# Reading a nanobody interface on a Nocardia recombinase, swap by swap

## The target and its site

The target is a recombinase family protein from Nocardia, and the sequence used here may be only one domain of it. Recombinases are enzymes that cut and rejoin DNA.

Target sequence: MSTPRAVGYLRRDISGEHQPWHETGIRSVASRTGYTLCKTVALSGTADDPIAQLIDTVRRSRAEAVIVPTLEHVGGEVPERLLREVTEVIPVDNPHQSIARWPLAALLAPPDRDRRPDPHTTNAKPRQ

The binder is a nanobody of 112 residues, numbered straight along its chain, so the numbers do not follow an antibody scheme.

Starting binder sequence: EVQLVESGGGLVQAGGSLRLSCVASGISIDFKYMAWYRQPPGNERDWVATIRFHRTYYADSVKGRFTVSRDNAKNTLYLQMNSLEPEDTATYYCWDVFNKIWGQGTLVTVSS

Structure prediction before any mutation:
């Protein structure tokens, strides 16, 4: 496994008959954004504290992102307690409106000690 | 497999403009975390700009002068550089943040 992990999340009561479509969209956006999708959590509308259950799954999966069909599934706006756990939350219906914590996302940058390009997948350059 | 190829570098006078391109193959850059870095001659590599979705981020030294963007149809990342200064002289690299892949770089020289 070479890429960061994500967890999909939906409310079954919000998805309704569109749940298979929503799950397909989550898989597609995970692939397009470069995440490995660990699982999709689908909770009923009667679940007690569904955000806490999502957070438990995020922690067990060591996921860095959550992907949802729409922000309605997390209450319209991303709860602060969820943002403390992940680097971004991505709505499938409008990925450009994803919510991210830039200071934490900056930690995904290359280490300060790497002074030269890494030639892993390009033509190797001799050291000079 | 995954390759990033930068182009568009060259010699330009201070105050001028230049647009760098990074063409990706083996991967779609749509939605990916992509970044520009630069390495001035004999110096450490410096972060320049990052893009994810429509969100863009810039180092303070280039804010307001440089713009990162992408064209998904051409699978190409751009860096528009305006109001260039001699301190912008560097080899510029495209970086795929998650896959940790560098391009080969393109040299920009800004003359005073």
């Amino acid at each position: 496994m070479s890429t960061p992990r994500a967890v999909g999340y939906l409310r079954r009561d919000i998805s309704g008959e569109h749940q298979p479509w929503h799950e397909t969209g989550i898989r597609s956006v995970a692939s397009r954004t470069g995440y490995t999708l660990c699982k999709t959590v689908a909770l009923s509308g009667t679940a007690d504290d569904p955000i806490a259950q999502l957070i438990d799954t995020v922690r067990r999966s060591r996921a860095e992102a959550v992907i949802v069909p729409t922000l309605e599934h997390v209450g319209g706006e991303v709860p602060e307690r969820l943002l403390r756990e992940v680097t971004e939350v991505i709505p499938v219906d409008n990925p450009h409106q994803s919510i991210a914590r830039w200071p934490l996302a900056a930690l995904l940058a290359p280490p300060d000690r790497d002074r030269r390009p890494d030639p892993h997948t390009t033509n190797a350059k001799p050291r000079q | 497999e995954v390759q990033l190829v930068e182009s568009g570098g060259g010699l330009v006078q201070a105050g001028g403009s230049l647009r760098l391109s990074c063409v990706a193959s083996g991967i779609s850059i749509d939605f990916k975390y992509m970044a520009w870095y630069r390495q001035p001659p004999g110096n450490e590599r410096d972060w320049v700009a990052t893009i994810r979705f429509h969100r863009t981020y810039y180092a303070d030294s280039v804010k307001g002068r440089f713009t990162v963007s992408r064209d998904n149809a051409k699978n190409t990342l751009y860096l528009q550089m305006n109001s260039l200064e001699p301190e912008d002289t560097a080899t510029y690299y495209c970086w795929d943040v998650f896959n940790k892949i560098w391009g080969q770089g393109t040299l920009v020289t800004v003359s005073s």

The site mixes charge with grease. The target's Arg32 and Thr33 sit in a helix, with Gly34 and Tyr35 in the loop just after it. Glu88 and Ile90 lie on a strand. Pro95, His96 and Ser98 form a nearby loop, while Pro4, Leu108 and Pro110 add greasy loop surface. In the starting design, CDR1 and CDR2 cover the helix end, the strand and the His96 loop, and CDR3 reaches Pro4, Gly34, Tyr35 and Leu108.

Every structure and every verdict below, better or worse, comes from computation; no measurement has confirmed any of them.

Each candidate is compared with the current lead, which at first is the starting design.

## Across the three loops

The first candidate carries D30E, K32R, Y57F and F98Y. In the current lead, binder Asp30 forms a salt bridge with target Arg32. Binder Lys32 hydrogen-bonds to that residue's backbone and lies along Arg32, Thr33 and Gly34. Phe98 sits against Pro4, Gly34 and Tyr35, and Tyr57 has no steady contact. What is the impact of D30E/K32R/Y57F/F98Y on binding strength? Predicted binding strength decreases sharply, and the lead stays. The model finds no reliable placement for this candidate, so there are no new contacts to read. With four swaps together, the blame cannot be assigned.

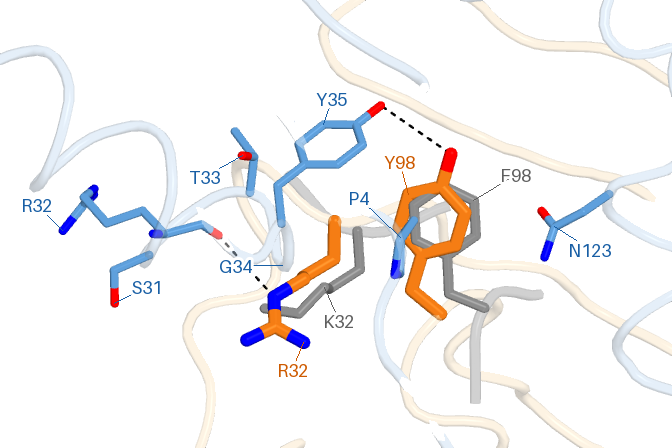
Close-up of F98Y and K32R, with the old side chains gray, the new ones orange and target residues including Arg32, Thr33, Gly34 and Tyr35 blue. Only one of the repeated predictions is pictured each time, with dashes for its possible hydrogen bonds; the text follows the consensus of the predictions, so the two can differ.

Next comes F53W alone. Phe53, in CDR2, nestles among the target's Thr33, Ile90, Pro95, His96 and Ser98. Briefly: F53W and binding? It impairs it, the model predicts, and badly, so Phe53 stays. No dependable pose emerges. Tryptophan is also aromatic but larger, so crowding in this version of the interface is a plausible reason.

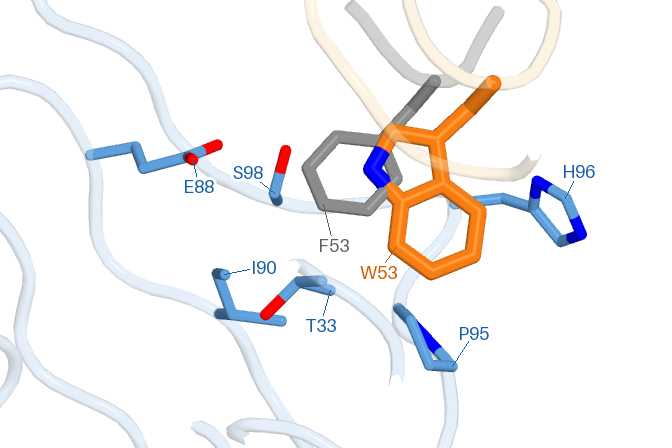
Close-up of F53W beside target residues Thr33, Glu88, Ile90, Pro95, His96 and Ser98.

The next candidate changes CDR3 with F98H. Phe98 rests on the target's Pro4, Gly34 and Tyr35. What's the verdict on F98H? Unfavourable, with much weaker predicted binding, and the lead is unchanged. The model again cannot settle on a pose. Histidine is smaller and more polar than phenylalanine, which probably suits this greasy contact less well.

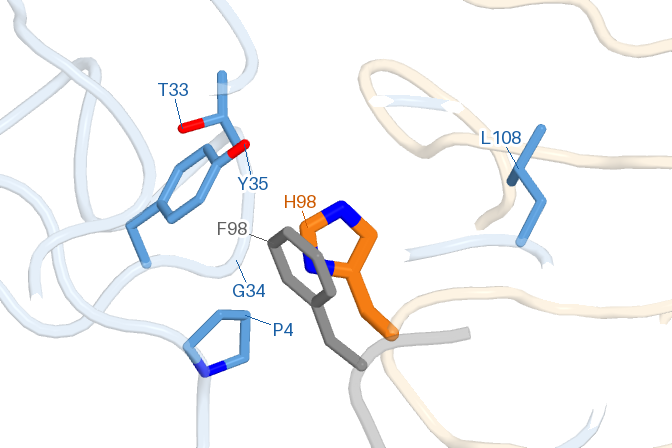
Close-up of F98H beside target residues Pro4, Thr33, Gly34, Tyr35 and Leu108.

## The CDR2 arginines and the CDR1 charges

This candidate combines R52Y, R55Y, Y57M and I101S. Arg52 and Arg55 both form salt bridges with target Glu88. Arg52 also hydrogen-bonds to Tyr35 and to the backbone of Thr33, and Arg55 to Ser98. Tyr57 and Ile101 have no steady contact. True or false: the R52Y/R55Y/Y57M/I101S candidate binds the target less tightly than the current lead does? True, by prediction, and by a wide margin; nothing is carried forward. No trustworthy pose is left to inspect. Tyrosine has no positive charge to offer Glu88, so losing both arginines may well matter, though the swaps are not separated here.

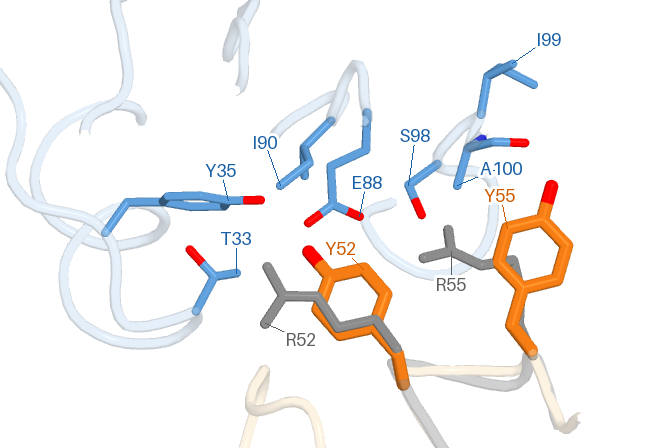
Close-up of R52Y and R55Y, laid onto the earlier design's pose, beside target residues including Thr33, Tyr35, Glu88 and Ser98.

D30E is now tried by itself. Asp30 holds its salt bridge with target Arg32. Does the binder attach to the target better than before after D30E? No, about as before, according to the prediction, so Asp30 stays in the lead. Glu30 keeps the salt bridge and adds a hydrogen bond to His96. The pose shifts, however: Arg55 gains Ala100, while binder Lys32 loses its packing on Arg32 and Thr33, and Arg52 its packing on Thr33. Both acids carry the same negative charge, which likely explains why the exchange is tolerated.

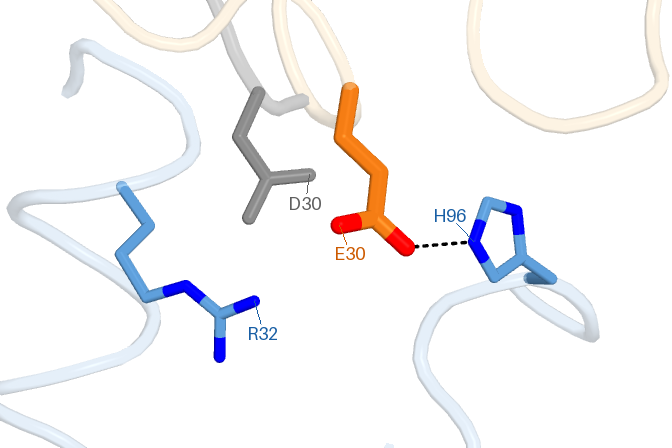
Close-up of D30E beside target residues Arg32 and His96.

The next candidate joins S28D, K32R, F53W and H54D. Ser28 has no steady contact. Lys32 lies along the helix end and bonds to its backbone, Phe53 fills the patch around Ile90 and His96, and His54 both touches and hydrogen-bonds to His96. Does S28D/K32R/F53W/H54D hurt or help binding to the target? It helps, the model predicts, and all four swaps enter the current lead.

Asp28 now makes the salt bridge with target Arg32, in place of Asp30. Binder Arg32 keeps the backbone hydrogen bond, Trp53 meets the same five residues as Phe53 did, and Asp54 keeps the hydrogen bond to His96. The pose shifts, with framework residues reaching Pro111 and Arg113. The added negative charge near target Arg32 may contribute, but the four swaps share the credit.

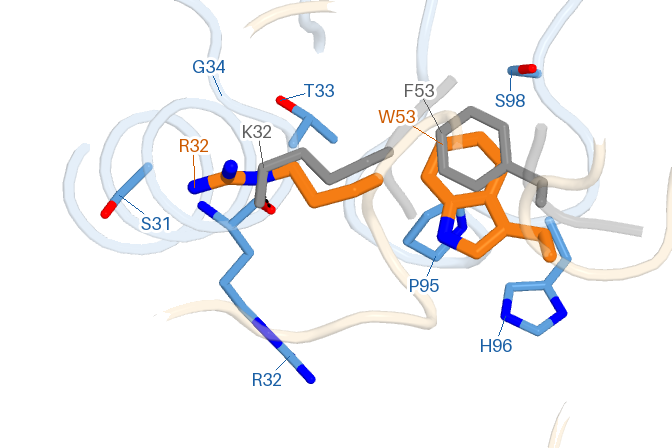
Close-up of F53W and K32R beside target residues including Arg32, Thr33, Pro95, His96 and Ser98.

## The tip of CDR3 and the edge of CDR2

F98H returns, this time on the new lead, where Phe98 still sits against Pro4, Gly34 and Tyr35. What impact does F98H have on binding strength here? Predicted binding strength decreases, and Phe98 is kept. His98 touches the same three residues and even adds a hydrogen bond to the backbone of Thr33, while Trp53 loses Ile90. The extra bond evidently does not compensate; histidine's more polar ring is probably a poorer match for this patch.

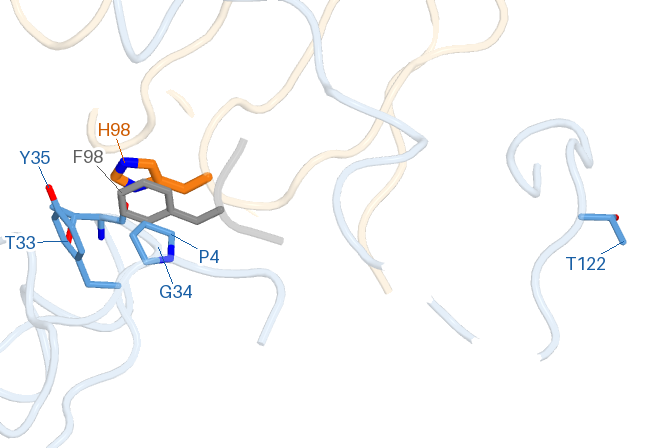
Close-up of F98H beside target residues Pro4, Thr33, Gly34, Tyr35 and Thr122.

Y57D comes next, a single swap at the edge of CDR2. In this lead, Tyr57 leans on target Leu108. Briefly: Y57D and binding? The swap improves it, by prediction, and Asp57 joins the lead. Asp57 lies near the target's Trp102, and the pose shifts. Trp53 gains a hydrogen bond to Glu88, and Asp30 and Asp54 now rest against His96; Arg55 gives up its bond to Ser98. Aspartate is much smaller than tyrosine, so the benefit may come from letting the neighbours settle, more than from any contact of its own.

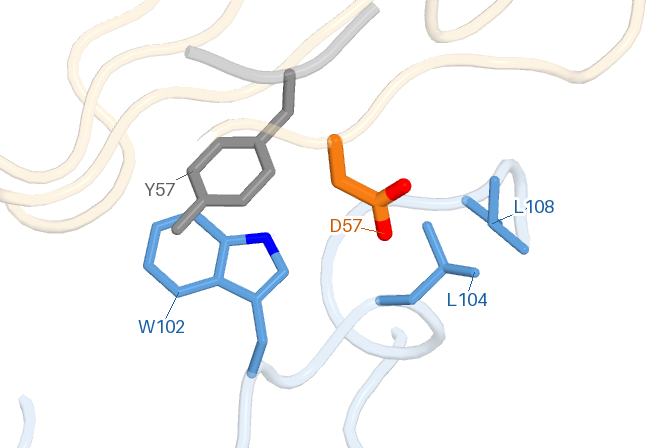
Close-up of Y57D beside target residues Trp102, Leu104 and Leu108.

## The CDR1 aromatic and its surroundings

F31I alters the middle of CDR1. Phe31 is in contact with the target's Val29, Arg32, Thr33 and Pro95. What's the verdict on F31I? Unfavourable, with far weaker binding predicted, and Phe31 remains. The model offers no pose it can stand behind. Isoleucine is greasy too, but smaller and not aromatic, so grease alone seems not to be enough here.

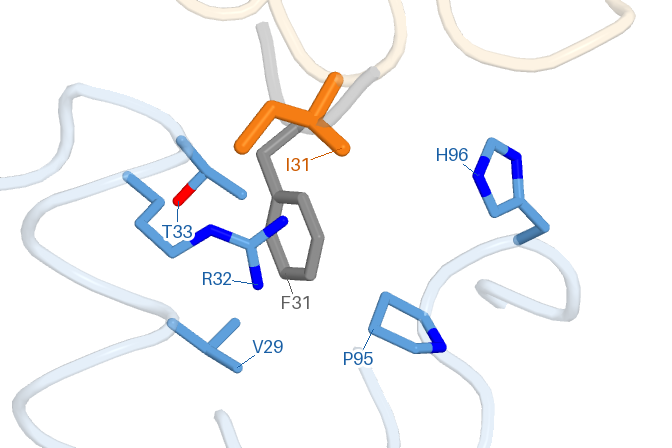
Close-up of F31I beside target residues Val29, Arg32, Thr33, Pro95 and His96.

Another candidate brings together Y33P, W53F, D54R and F98D. Tyr33 touches target Trp102. Trp53 covers its usual five residues and bonds to Glu88, Asp54 holds His96, and Phe98 sits on Pro4, Gly34 and Tyr35. True or false: the Y33P/W53F/D54R/F98D candidate binds the target less tightly than the current lead does? True, and much less tightly, the model expects; the lead stands. No credible pose remains. Several contacts are disturbed at once, including a reversal of charge at position 54, so no single swap can be blamed.

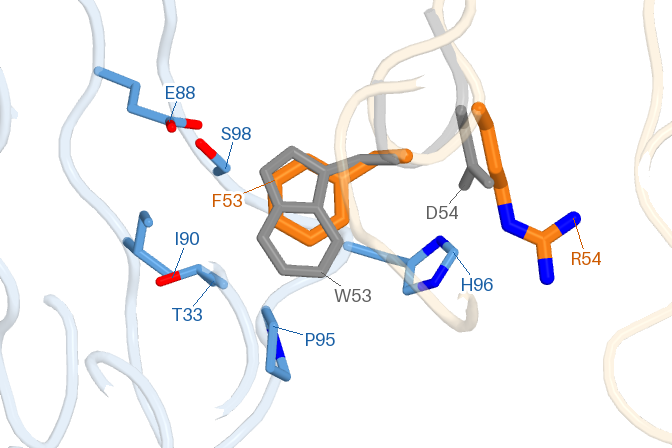
Close-up of W53F and D54R, laid onto the earlier design's pose, beside target residues including Thr33, Glu88, Ile90 and His96.

## The far side of CDR3 and the heart of CDR2

K100V tests the far side of CDR3, where Lys100 touches target Met1. Does the binder attach to the target better than before after K100V? No, about as before in the prediction, so Lys100 stays. Val100 rests on Pro111 instead, the pose shifts, and Arg55 loses the target's Trp102. One modest greasy contact replaces another, which may be why little changes.

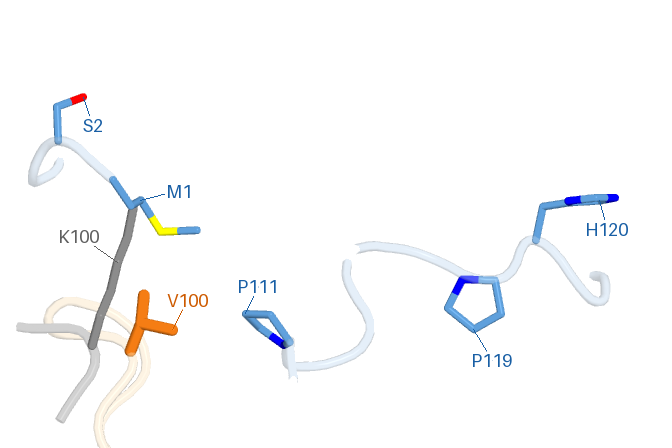
Close-up of K100V beside target residues Met1, Ser2, Pro111, Pro119 and His120.

R52K keeps the positive charge but changes its carrier. In this lead, Arg52 forms a salt bridge with Glu88 and lies against target Trp102. Does R52K hurt or help binding to the target? It hurts, the model predicts, and Arg52 is retained. Lys52 keeps the salt bridge, bonds to Tyr35 and touches Leu104, while the binder's Trp47 gains Ala105. On paper these contacts look no poorer, so they do not explain the loss.

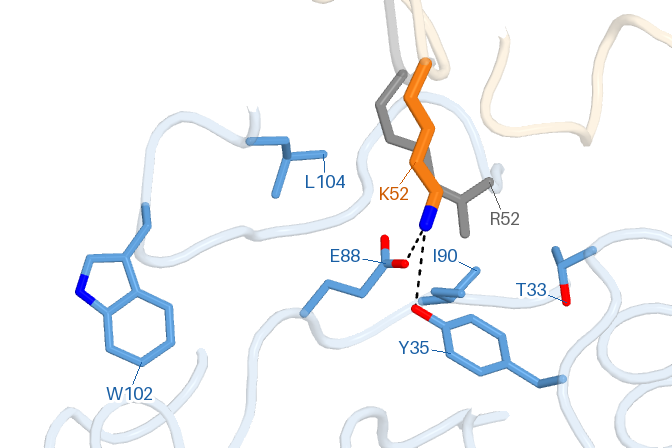
Close-up of R52K beside target residues including Tyr35, Glu88, Trp102 and Leu104.

D54H puts histidine back at position 54. Asp54 touches and hydrogen-bonds to target His96. What impact does D54H have on binding strength? Predicted binding strength decreases, and Asp54 stays. His54 makes the same two contacts; elsewhere Thr50 gains Leu104 and Arg55 loses target Trp102. The contacts leave the result largely unexplained, though aspartate's negative charge may suit His96 better.

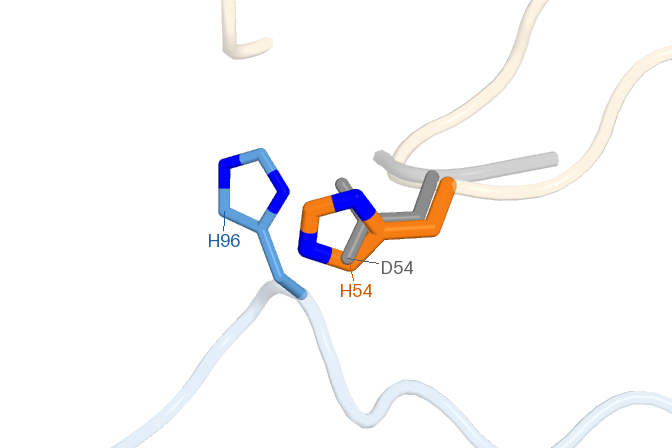
Close-up of D54H beside target residue His96.

The next candidate combines F31W, R52Y, D54S and D57W. Phe31 covers Val29, Arg32, Thr33 and Pro95, Arg52 pairs with Glu88, Asp54 holds His96, and Asp57 lies near target Trp102. Briefly: F31W/R52Y/D54S/D57W and binding? The combination impairs it severely, by prediction, and the lead is unchanged. No convincing pose is found. Three charged side chains vanish together, a likely handicap, but the swaps cannot be told apart.

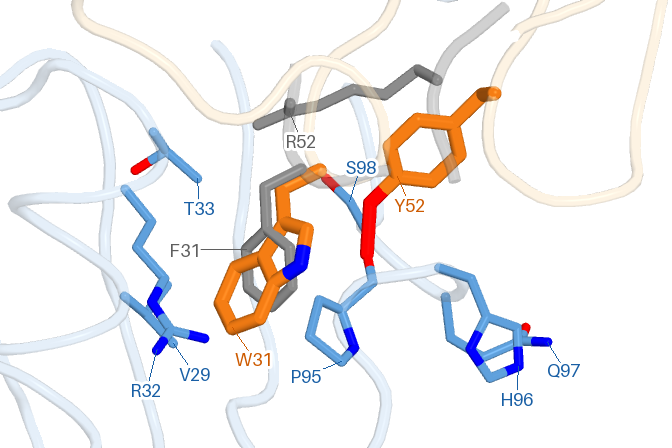
Close-up of F31W and R52Y beside target residues including Arg32, Thr33, Pro95 and His96.

## The CDR3 tip and its neighbour

F98D now stands alone, replacing the Phe98 that rests on Pro4, Gly34 and Tyr35. What's the verdict on F98D? Unfavourable, with much weaker predicted binding, so Phe98 stays. Asp98 keeps only Pro4. The shifted pose gives Arg55 a salt bridge with Glu88, yet this does not rescue the candidate. A small, charged side chain is probably a poor substitute for a large aromatic one here.

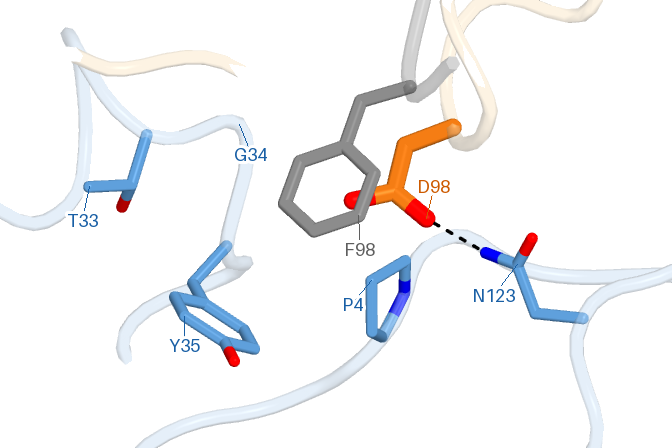
Close-up of F98D beside target residues Pro4, Thr33, Gly34, Tyr35 and Asn123.

N99F changes the residue next door. Asn99 has no steady contact with the target. True or false: the N99F candidate binds the target less tightly than the current lead does? False; it is predicted to bind more tightly, and Phe99 joins the lead. Phe99 rests against Thr3 and Gly34, and in the shifted pose binder Arg32 gains a hydrogen bond to the backbone of Thr33. A large aromatic side chain probably uses surface that asparagine left empty.

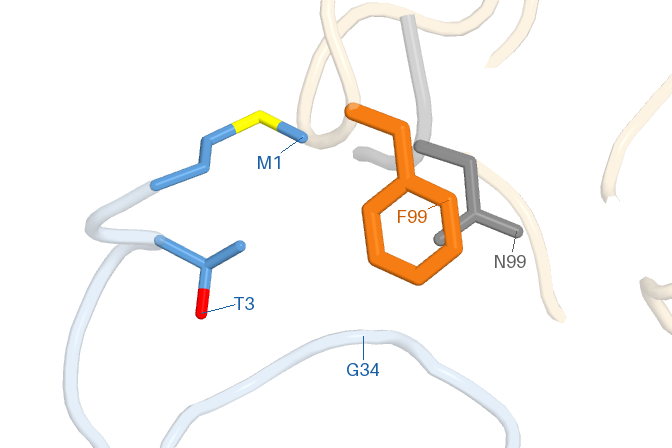
Close-up of N99F beside target residues Met1, Thr3 and Gly34.

## The best design overall

This lead is the best of the series: the starting design plus S28D, K32R, F53W, H54D, Y57D and N99F. It is predicted to bind far better than the start, and the model is confident in its interface.

Final binder sequence: EVQLVESGGGLVQAGGSLRLSCVASGIDIDFRYMAWYRQPPGNERDWVATIRWDRTDYADSVKGRFTVSRDNAKNTLYLQMNSLEPEDTATYYCWDVFFKIWGQGTLVTVSS

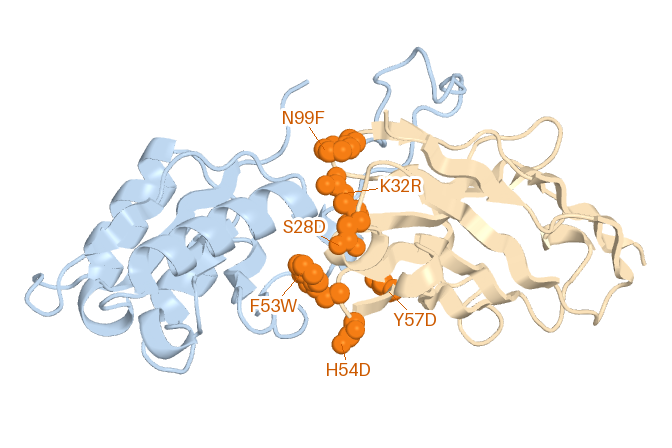
The whole final complex, with the target pale blue, the binder pale orange and the side chains that differ from the start shown as orange spheres.

## What this target wants from a binder

The predictions favor aromatic side chains at three places. Position 98 wants phenylalanine against Pro4, Gly34 and Tyr35: histidine and aspartate both lose when tried alone. Position 31 wants phenylalanine over Val29, Arg32, Thr33 and Pro95; isoleucine fails alone, and tryptophan fails only in company, so it remains untested by itself. Position 99 gains from phenylalanine near Thr3 and Gly34.

Position 53 depends on its surroundings. Tryptophan fails alone in the starting design but belongs to the successful group of four, so its value should be judged together with its neighbours.

Charge matters as well. Arginine is favored at 52, facing Glu88; lysine is weaker despite keeping the salt bridge, and tyrosine appears only in failed combinations. Acids suit the stretch near target Arg32 and His96: position 30 accepts aspartate or glutamate, and aspartate beats histidine at 54 in the improved design. Aspartate at 28 and arginine at 32 arrive with the group, so their separate worth is unknown. Aspartate at 57 helps on its own, while position 100 tolerates lysine or valine.

What to avoid, then, is a polar or charged replacement at 98, a smaller aliphatic one at 31, and the loss of arginine at 52. It is also unwise to judge a swap by its contact list alone, since several candidates keep their contacts and are still predicted to bind less well.